# Antibody substitutions against an acylphosphatase

The target is an acylphosphatase from Cyclonatronum: MNKELSIATAARVKVEGRVQGVGFRYFVYRFAKRNDITGWVRNLDDGSVEAHFEGPEQKIGQIIQLCHEGPVGSNVKKVSVEEKQPTHQWDEFSFRYE

The starting antibody Fv, numbered sequentially along each chain: VH: QVQLVESGGGVVQPGRSLRLSCAASGFTFSDYSMHWVRQTPDRGLEWVAIIRRNGSNKFYADSVKGRFTISRDNYKNTLYLQMNSLRAEDTAVYFCARNPDSYSPNRVPAYWGQGTLVTVSS VL: DIQMTQSPSTLSASVGDRVTITCRASQSVYSYLAWYQQKPGKAPKLLIYKASTLQTGVPSRFSGSGSGTEFTLTISGLQPDDFVTYYCLQSLILDTFGQGTKVEIK

The predicted pose of the binder on its target:
Amino acid sequence: MNKELSIATAARVKVEGRVQGVGFRYFVYRFAKRNDITGWVRNLDDGSVEAHFEGPEQKIGQIIQLCHEGPVGSNVKKVSVEEKQPTHQWDEFSFRYE
Amino acid sequence: QVQLVESGGGVVQPGRSLRLSCAASGFTFSDYSMHWVRQTPDRGLEWVAIIRRNGSNKFYADSVKGRFTISRDNYKNTLYLQMNSLRAEDTAVYFCARNPDSYSPNRVPAYWGQGTLVTVSS
Amino acid sequence: DIQMTQSPSTLSASVGDRVTITCRASQSVYSYLAWYQQKPGKAPKLLIYKASTLQTGVPSRFSGSGSGTEFTLTISGLQPDDFVTYYCLQSLILDTFGQGTKVEIK
């Protein structure tokens, strides 16, 4: 872990399992808002949750591990992660419905 | 002071089952995620499974998925590994392990038991 | 799945030497990399987690660095008890160990 400001990075994440209707998006949202993570989270039609995270490197790792854990009542079966370059397109972390 | 003691290993034929136990003491068992890790001389260390502290999420290596089940009894401070449909390649020393602290999402095996030997041979 | 490759497989050194062991991941694991030491007949011992955080009770001659896909364990001033096997572990997505590095005298 860097002892000063960490390097910004980004990740696209897809979470499969029983992950919709269990508070998953809010679970992710709360962590993102507290940890300087911008981007979005949404439900996909196939029953999965998709997210885009941009922020400090160590916090991106933490939110990926949180996605793997999931909230109480969820059953996470798979987390797919694609590393991305940060684009700085987002000023906040939000829900996306598209 | 953290103590983890595995038991239940032995020699079994392929296709049979074994249940391993890991008795925990010296810490608040229910606060920690727990791991099973196995080791052979030729393949080294292989992570097998993790169970979260509340038992809600369980994860398995692909090599054991569908055959092994991790579970815990937080009242008895005991971690279990039910191993079904055993194969020769499951022959290994099996360790249970605890993560470094209860507050970290980082779930690496930090404190280990002594291991119990499982031998699967005809 | 994430594959972890350690190098070298075997390393020869003398007491007092400074050595490095490298671990490479097939995709970024960010800082979620740990290092273990294992003496013959014993369980592995956690040395470092989160790439560079020293586990409680581990001597300061052990240090870790790196992020993303490439990580190093450095042992400064090898002691007699350090001539054993070392493993890396990624812990971002489940857990995957490297194949190990044996540190030998001479």

All structures and effects on binding described here come from computation, not from experiment.

## 1. VL Tyr30 and Leu94

Q: What follows from serine in place of VL Tyr30 (CDR-L1), together with arginine in place of VL Leu94 (CDR-L3)?

A: The mutant is predicted to bind more weakly than the starting design, which remains the reference. One substitution removes an aromatic ring and the other adds a positive charge, but neither design docks reliably enough for contacts to explain the result.

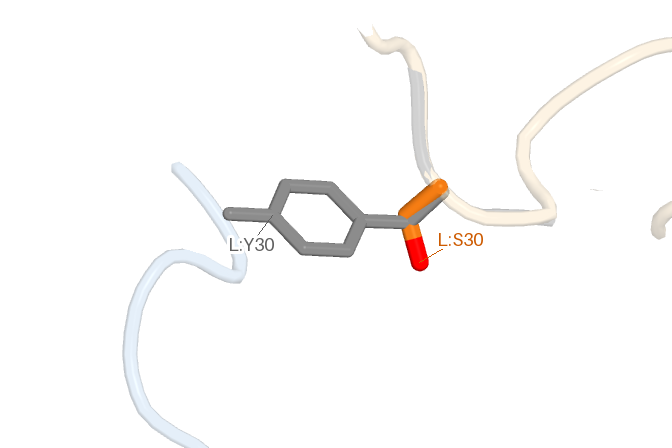
Serine in place of VL Tyr30, with the old binder overlaid on the new pose and no target residue near enough to draw; close-ups show old side chains in gray, new ones in orange and target residues in blue. Only one of the repeated predictions is pictured each time, with dashes for its possible hydrogen bonds; some don't hold up in repeat predictions, and the text doesn't count them.

## 2. VL Leu92

Q: How does isoleucine in place of VL Leu92, in CDR-L3, affect binding?

A: Predicted binding is reduced, and leucine stays. Isoleucine is similarly hydrophobic but branches closer to the backbone. With both poses uncertain, the loss cannot be traced to a contact.

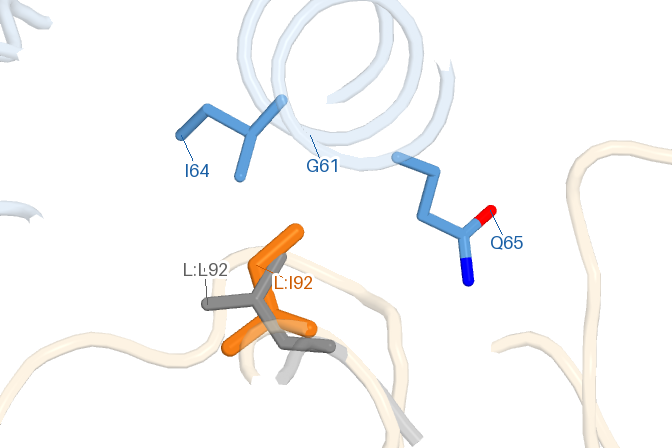
Isoleucine in place of VL Leu92, with target Gly61, Ile64 and Gln65.

## 3. VH Arg52

Q: What is the effect of threonine in place of VH Arg52, in CDR-H2?

A: This substitution is expected to reduce affinity and is not kept. A long, positive side chain becomes short and neutral, but there is no dependable model of what either touches.

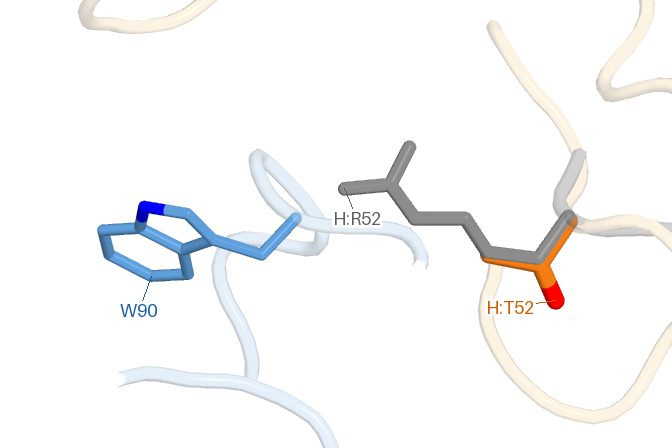
Threonine in place of VH Arg52, with target Trp90 and the old binder overlaid on the new pose.

## 4. VL Tyr32

Q: How does the antibody fare with lysine in place of VL Tyr32, in CDR-L1?

A: It is predicted to bind more weakly, so the reference stands. Trading the ring for a flexible, charged side chain leaves the docking unresolved and the cause unclear.

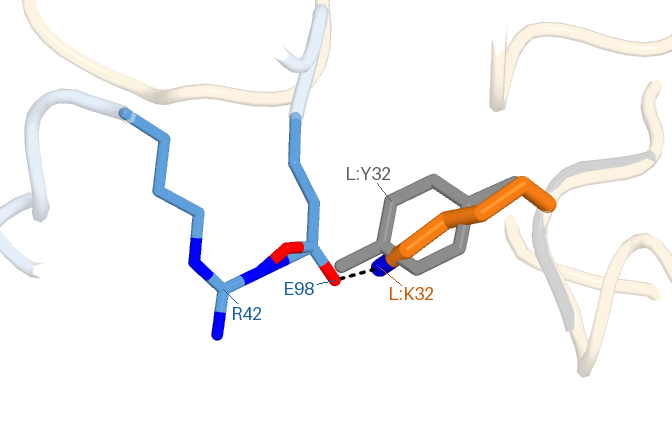
Lysine in place of VL Tyr32, with target Arg42 and Glu98 and the old binder overlaid on the new pose.

## 5. VL Tyr30

Q: What happens with tryptophan in place of VL Tyr30?

A: The substitution is predicted to be damaging, and tyrosine stays. Tryptophan keeps the position aromatic while adding bulk and losing the hydroxyl. The pose is too uncertain to show which difference matters.

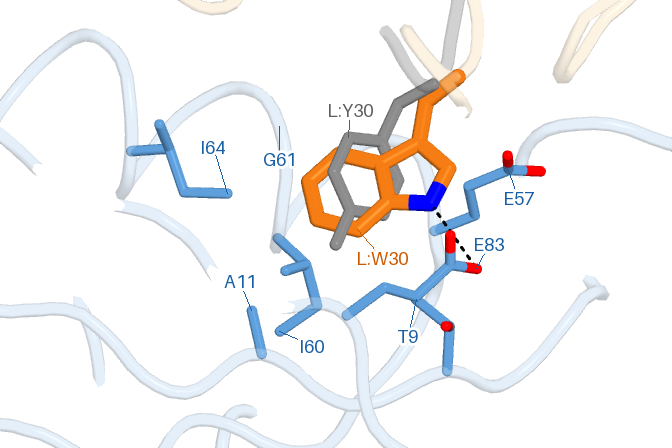
Tryptophan in place of VL Tyr30, with nearby target residues including Thr9, Ala11, Glu57 and Ile60.

## 6. VL Tyr30

Q: And with proline in place of VL Tyr30?

A: Predicted binding is reduced, leaving the starting design as the reference. Proline constrains the backbone, and no trustworthy contacts emerge. Since small, bulky and rigid replacements all appear in lower-ranked mutants, tyrosine itself may offer something they lack.

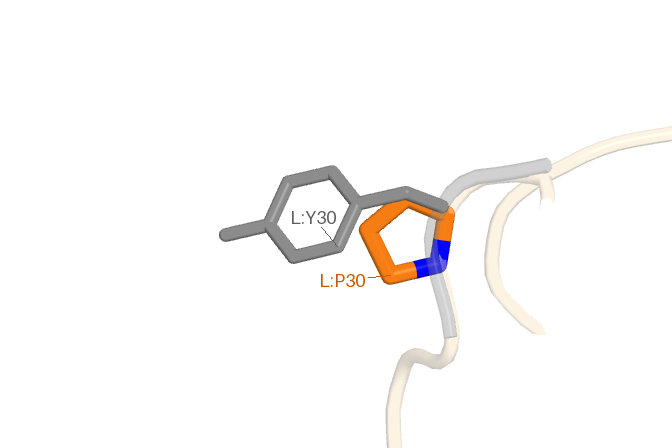
Proline in place of VL Tyr30, with the old binder overlaid on the new pose and no target residue within drawing range.

## 7. VL Tyr32

Q: What does glutamine in place of VL Tyr32 do?

A: The mutant is predicted to bind far more tightly and becomes the reference. Where the starting design has no reliable pose, VL Gln32 now lies against Gly61 and Gln65 of a target helix and hydrogen bonds to Gln65.

Glycine has no side chain, so a neighbor can approach the helix closely there. A slim, neutral amide plausibly suits this spot better than tyrosine's ring or lysine's charge.

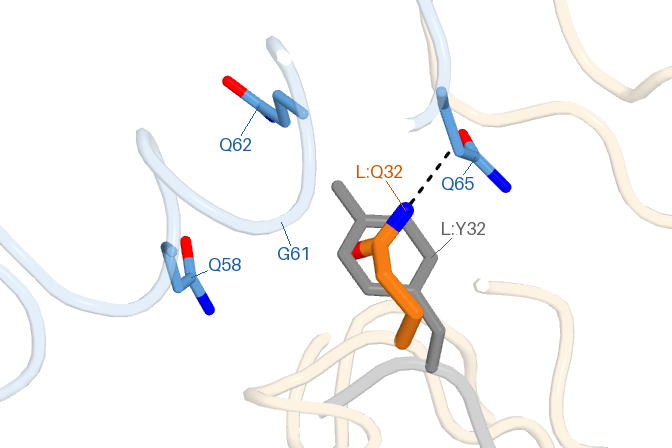
Glutamine in place of VL Tyr32, with target Gln58, Gly61, Gln62 and Gln65.

## 8. VH Phe59 and VL Ile93

Q: What results from glutamate in place of VH Phe59 (CDR-H2), combined with threonine in place of VL Ile93 (CDR-L3)?

A: The pair is expected to enhance affinity, and both substitutions enter the reference. Before, VH Phe59 rests on target Val76 and VL Ile93 on target Val81, both strand residues. After, VH Glu59 and VL Thr93 each touch and hydrogen bond to target His68 on the helix.

CDR-H3 adjusts too. VH Pro105 moves from target Gln62 to Gln65, while VH Asn106 and the VH Arg107 backbone lose hydrogen bonds to those two glutamines, respectively. Histidine can both donate and accept hydrogen bonds, so giving it polar partners may outweigh these losses. Neither substitution can be credited alone.

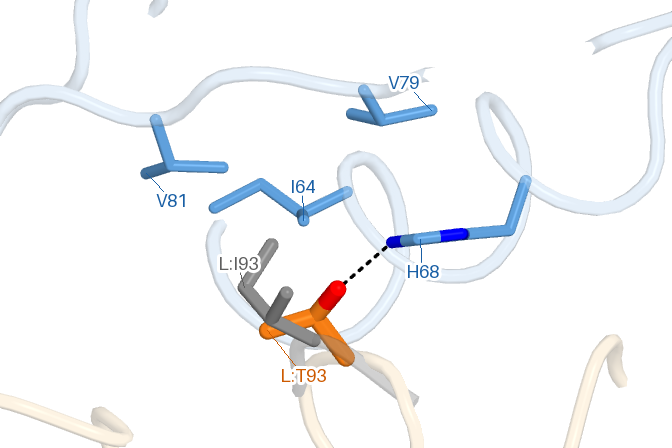
Threonine in place of VL Ile93, with target Ile64, His68, Val79 and Val81.

## 9. VH Asn57 and VL Tyr30

Q: How does binding respond to lysine in place of VH Asn57 (CDR-H2) and histidine in place of VL Tyr30?

A: Predicted binding is sharply reduced, and both substitutions are dropped. In the reference, VH Asn57 hydrogen bonds to target Ser74 and to the backbone of Glu69 and Val76. VL Tyr30 nestles against target Thr9, Glu57, Ile60 and Ile64 and hydrogen bonds to the Ala10 backbone.

The mutant no longer docks convincingly. Lysine lacks asparagine's pairing of donor and acceptor, and histidine is shorter than tyrosine, so either could be responsible.

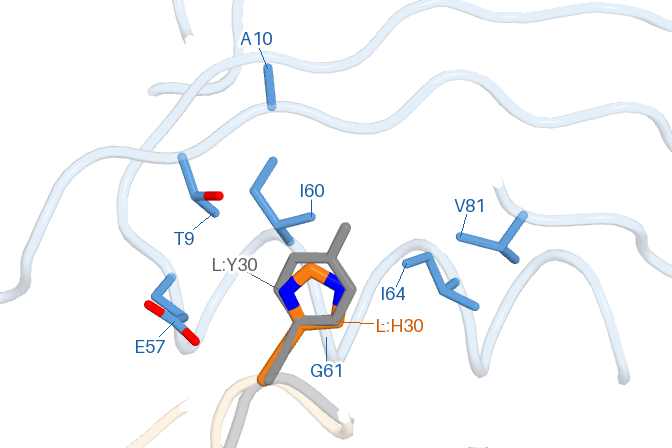
Histidine in place of VL Tyr30, with surrounding target residues including Thr9, Ala10, Glu57, Ile60 and Ile64.

## 10. VH Pro105

Q: What comes of valine in place of VH Pro105, in CDR-H3?

A: Predicted binding is essentially unchanged, and the reference keeps proline. Proline contacts target Gln65 and Leu66, whereas valine contacts Phe31, Gln62 and Leu66. VH Ser104 gains a hydrogen bond to target Glu69 and the VH Arg107 backbone gains one to Gln65, but VH Asn57 loses its bond to the Val76 backbone. Either compact, nonpolar residue seems able to cover target Leu66, with the other changes roughly cancelling.

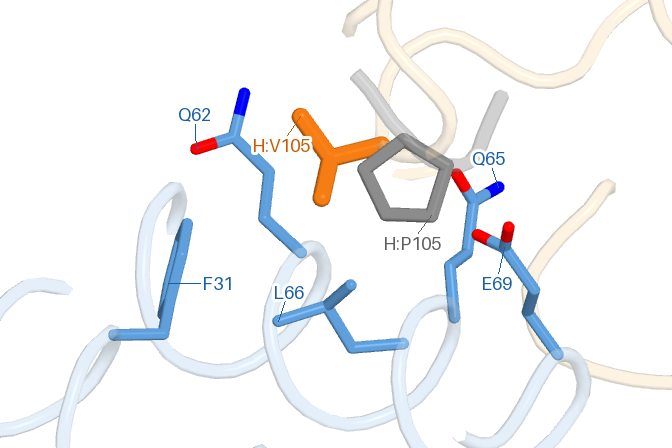
Valine in place of VH Pro105, with target Phe31, Gln62, Gln65, Leu66 and Glu69.

## 11. VH Arg53 and Asn57

Q: What is the outcome of tyrosine in place of VH Arg53 and leucine in place of VH Asn57, both in CDR-H2?

A: This mutant is predicted to bind much more weakly and is set aside. VH Arg53 forms a salt bridge with target Glu69, while the neutral tyrosine makes no lasting contact. Leucine still touches target Val76, but its side chain cannot reproduce asparagine's hydrogen bonds. A new bond from VH Arg52 to the target Glu69 backbone apparently falls short of compensating. The loop probably depends on polar contacts here, though the two losses cannot be separated.

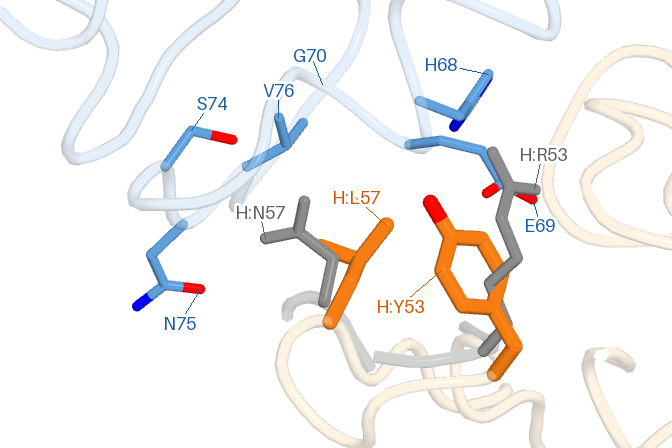
Leucine in place of VH Asn57 and tyrosine in place of VH Arg53, with target residues including His68, Glu69, Ser74 and Val76.

## 12. VL Ser31

Q: How does tryptophan in place of VL Ser31, in CDR-L1, change matters?

A: It is predicted to be advantageous, and the mutant becomes the reference. Serine touches only target Gln58, whereas tryptophan spans Glu57 and Gln58 on the helix. Its broad ring probably covers the nonpolar stems of these polar side chains.

Elsewhere, VH Arg107 gains packing and a hydrogen bond with target His68, and VL Gln27 bonds to the target Val81 backbone. VH Glu59 stops packing against His68, and hydrogen bonds disappear from VL Gln32 to target Gln65 and from VL Ser67 to target Glu57. The benefit may therefore partly reflect a wider resettling.

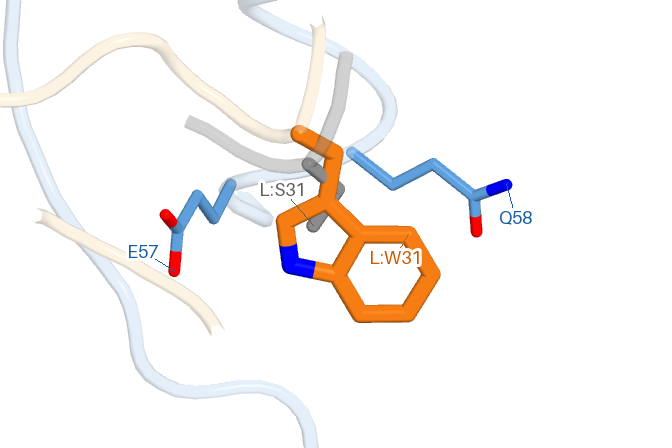
Tryptophan in place of VL Ser31, with target Glu57 and Gln58.

## 13. VH Tyr103

Q: What happens with glycine in place of VH Tyr103, in CDR-H3?

A: The substitution is predicted to be tolerated, with no clear gain, so the reference keeps tyrosine. Neither residue maintains contact with the target, which likely explains why removing a whole ring matters so little. A hydrogen bond from VL Ser28 to target Glu83 is lost without evident cost.

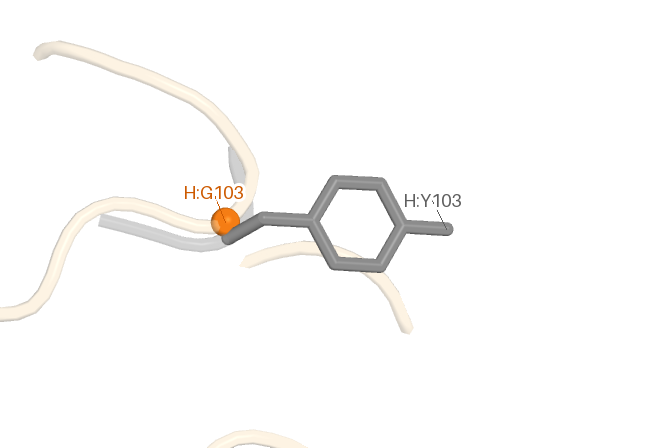
Glycine in place of VH Tyr103, with no target residue near enough to draw.

## 14. VH Ser56 and VL Trp31

Q: What follows from asparagine in place of VH Ser56 (CDR-H2), along with serine in place of VL Trp31?

A: The combination is expected to reduce affinity and is not adopted. VH Ser56 only grazes target Ser74 and Asn75, and asparagine only grazes Val72. Nearby, the salt bridge from VH Arg53 to target Glu69 breaks, and VH Asn57 gains contact with Glu69 but loses Asn75 and its bond to the Val76 backbone.

VL Ser31 still touches target Gln58 but swaps tryptophan's packing on Glu57 for a hydrogen bond. VL Gln32 and the VL Lys50 backbone also gain bonds, to target Gln65 and Gln58 respectively. The result fits the preference for tryptophan in mutant 12, although the disturbed CDR-H2 may contribute.

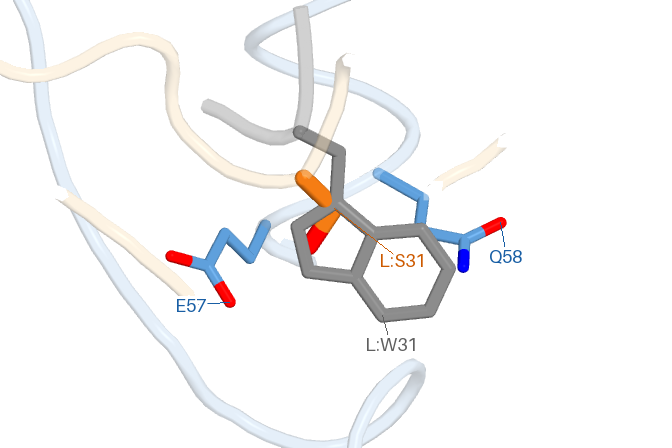
Serine in place of VL Trp31, with target Glu57 and Gln58.

## 15. VH Asn57

Q: What does phenylalanine in place of VH Asn57 do on its own?

A: It is predicted to be severely damaging, and the reference holds. Asparagine lies against target Asn75 and Val76 and hydrogen bonds to the backbone of Glu69 and Val76. With phenylalanine, no reliable pose remains. The ring cannot make those bonds and may also crowd the site.

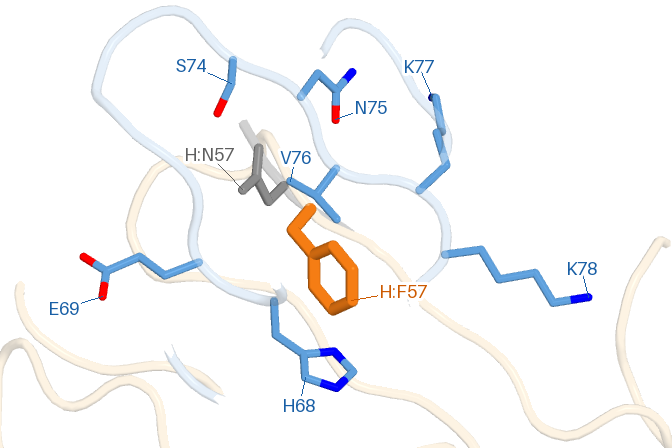
Phenylalanine in place of VH Asn57, with target residues including Glu69, Ser74, Asn75 and Val76.

## 16. VH Asn57

Q: How does valine in place of VH Asn57 compare with the reference?

A: Predicted binding is greatly reduced, so asparagine stays. The docking again becomes uncertain. Valine is close to asparagine in size, which argues against bulk as the only problem. Lysine, leucine, phenylalanine and valine all lack the amide, suggesting that this site needs a short side chain able to both donate and accept hydrogen bonds.

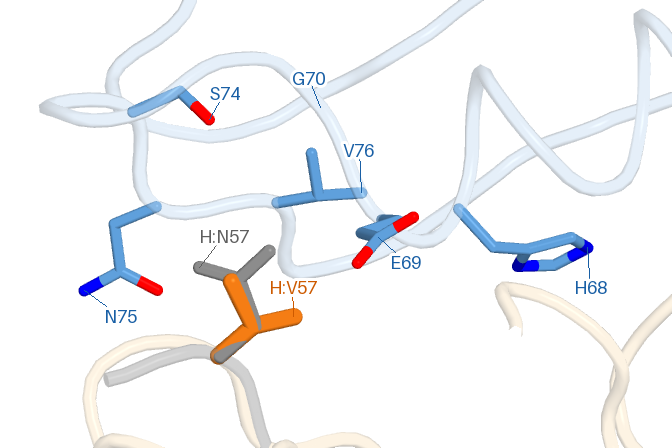
Valine in place of VH Asn57, overlaid on the earlier design's pose, with target residues including Glu69, Ser74, Asn75 and Val76.

## The final design and what the target favors

The best design is mutant 12: VH: QVQLVESGGGVVQPGRSLRLSCAASGFTFSDYSMHWVRQTPDRGLEWVAIIRRNGSNKEYADSVKGRFTISRDNYKNTLYLQMNSLRAEDTAVYFCARNPDSYSPNRVPAYWGQGTLVTVSS VL: DIQMTQSPSTLSASVGDRVTITCRASQSVYWQLAWYQQKPGKAPKLLIYKASTLQTGVPSRFSGSGSGTEFTLTISGLQPDDFVTYYCLQSLTLDTFGQGTKVEIK

It carries glutamate in place of VH Phe59, tryptophan in place of VL Ser31, glutamine in place of VL Tyr32 and threonine in place of VL Ile93. It is predicted to bind far more tightly than the starting design, with a confidently modelled interface.

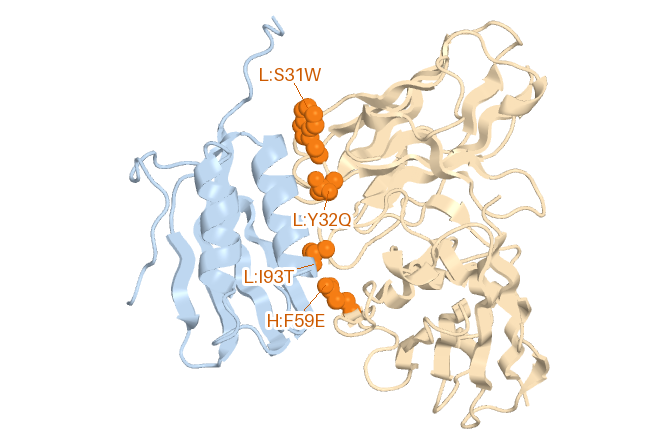
The whole final complex, with the target in pale blue, the binder in pale orange and side chains that differ from the start as orange spheres.

The predictions favor a binder that follows the target helix from Glu57 to Glu69 and hydrogen bonds to the neighboring strand backbones. In CDR-L1, they favor a broad ring at VL 31 over target Glu57 and Gln58, and a neutral amide at VL 32 against Gly61 and Gln65. Tyrosine at VL 30 packs between helix and strand and bonds to the target Ala10 backbone. In CDR-L3, leucine at VL 92 covers target Ile64 and Val81.

Polar residues are favored as a pair at VH 59 and VL 93. In the final model, VH Glu59 bonds to target His68, as does VH Arg107, while VL Thr93 bonds to the Val79 backbone. Asparagine at VH 57, linking the target backbone at Glu69 and Val76, is the most clearly supported residue to preserve. Beside it, VH Arg52 packs against target His68 and Glu69, and VH Arg53 pairs with Glu69's negative charge.

There is latitude at VH 103, which accepts glycine, and at VH 105, which accepts valine. The predictions argue against hydrophobic replacements for VH Asn57, lysine at VL 32, isoleucine at VL 92, and giving up VL Tyr30 or the CDR-H2 arginines.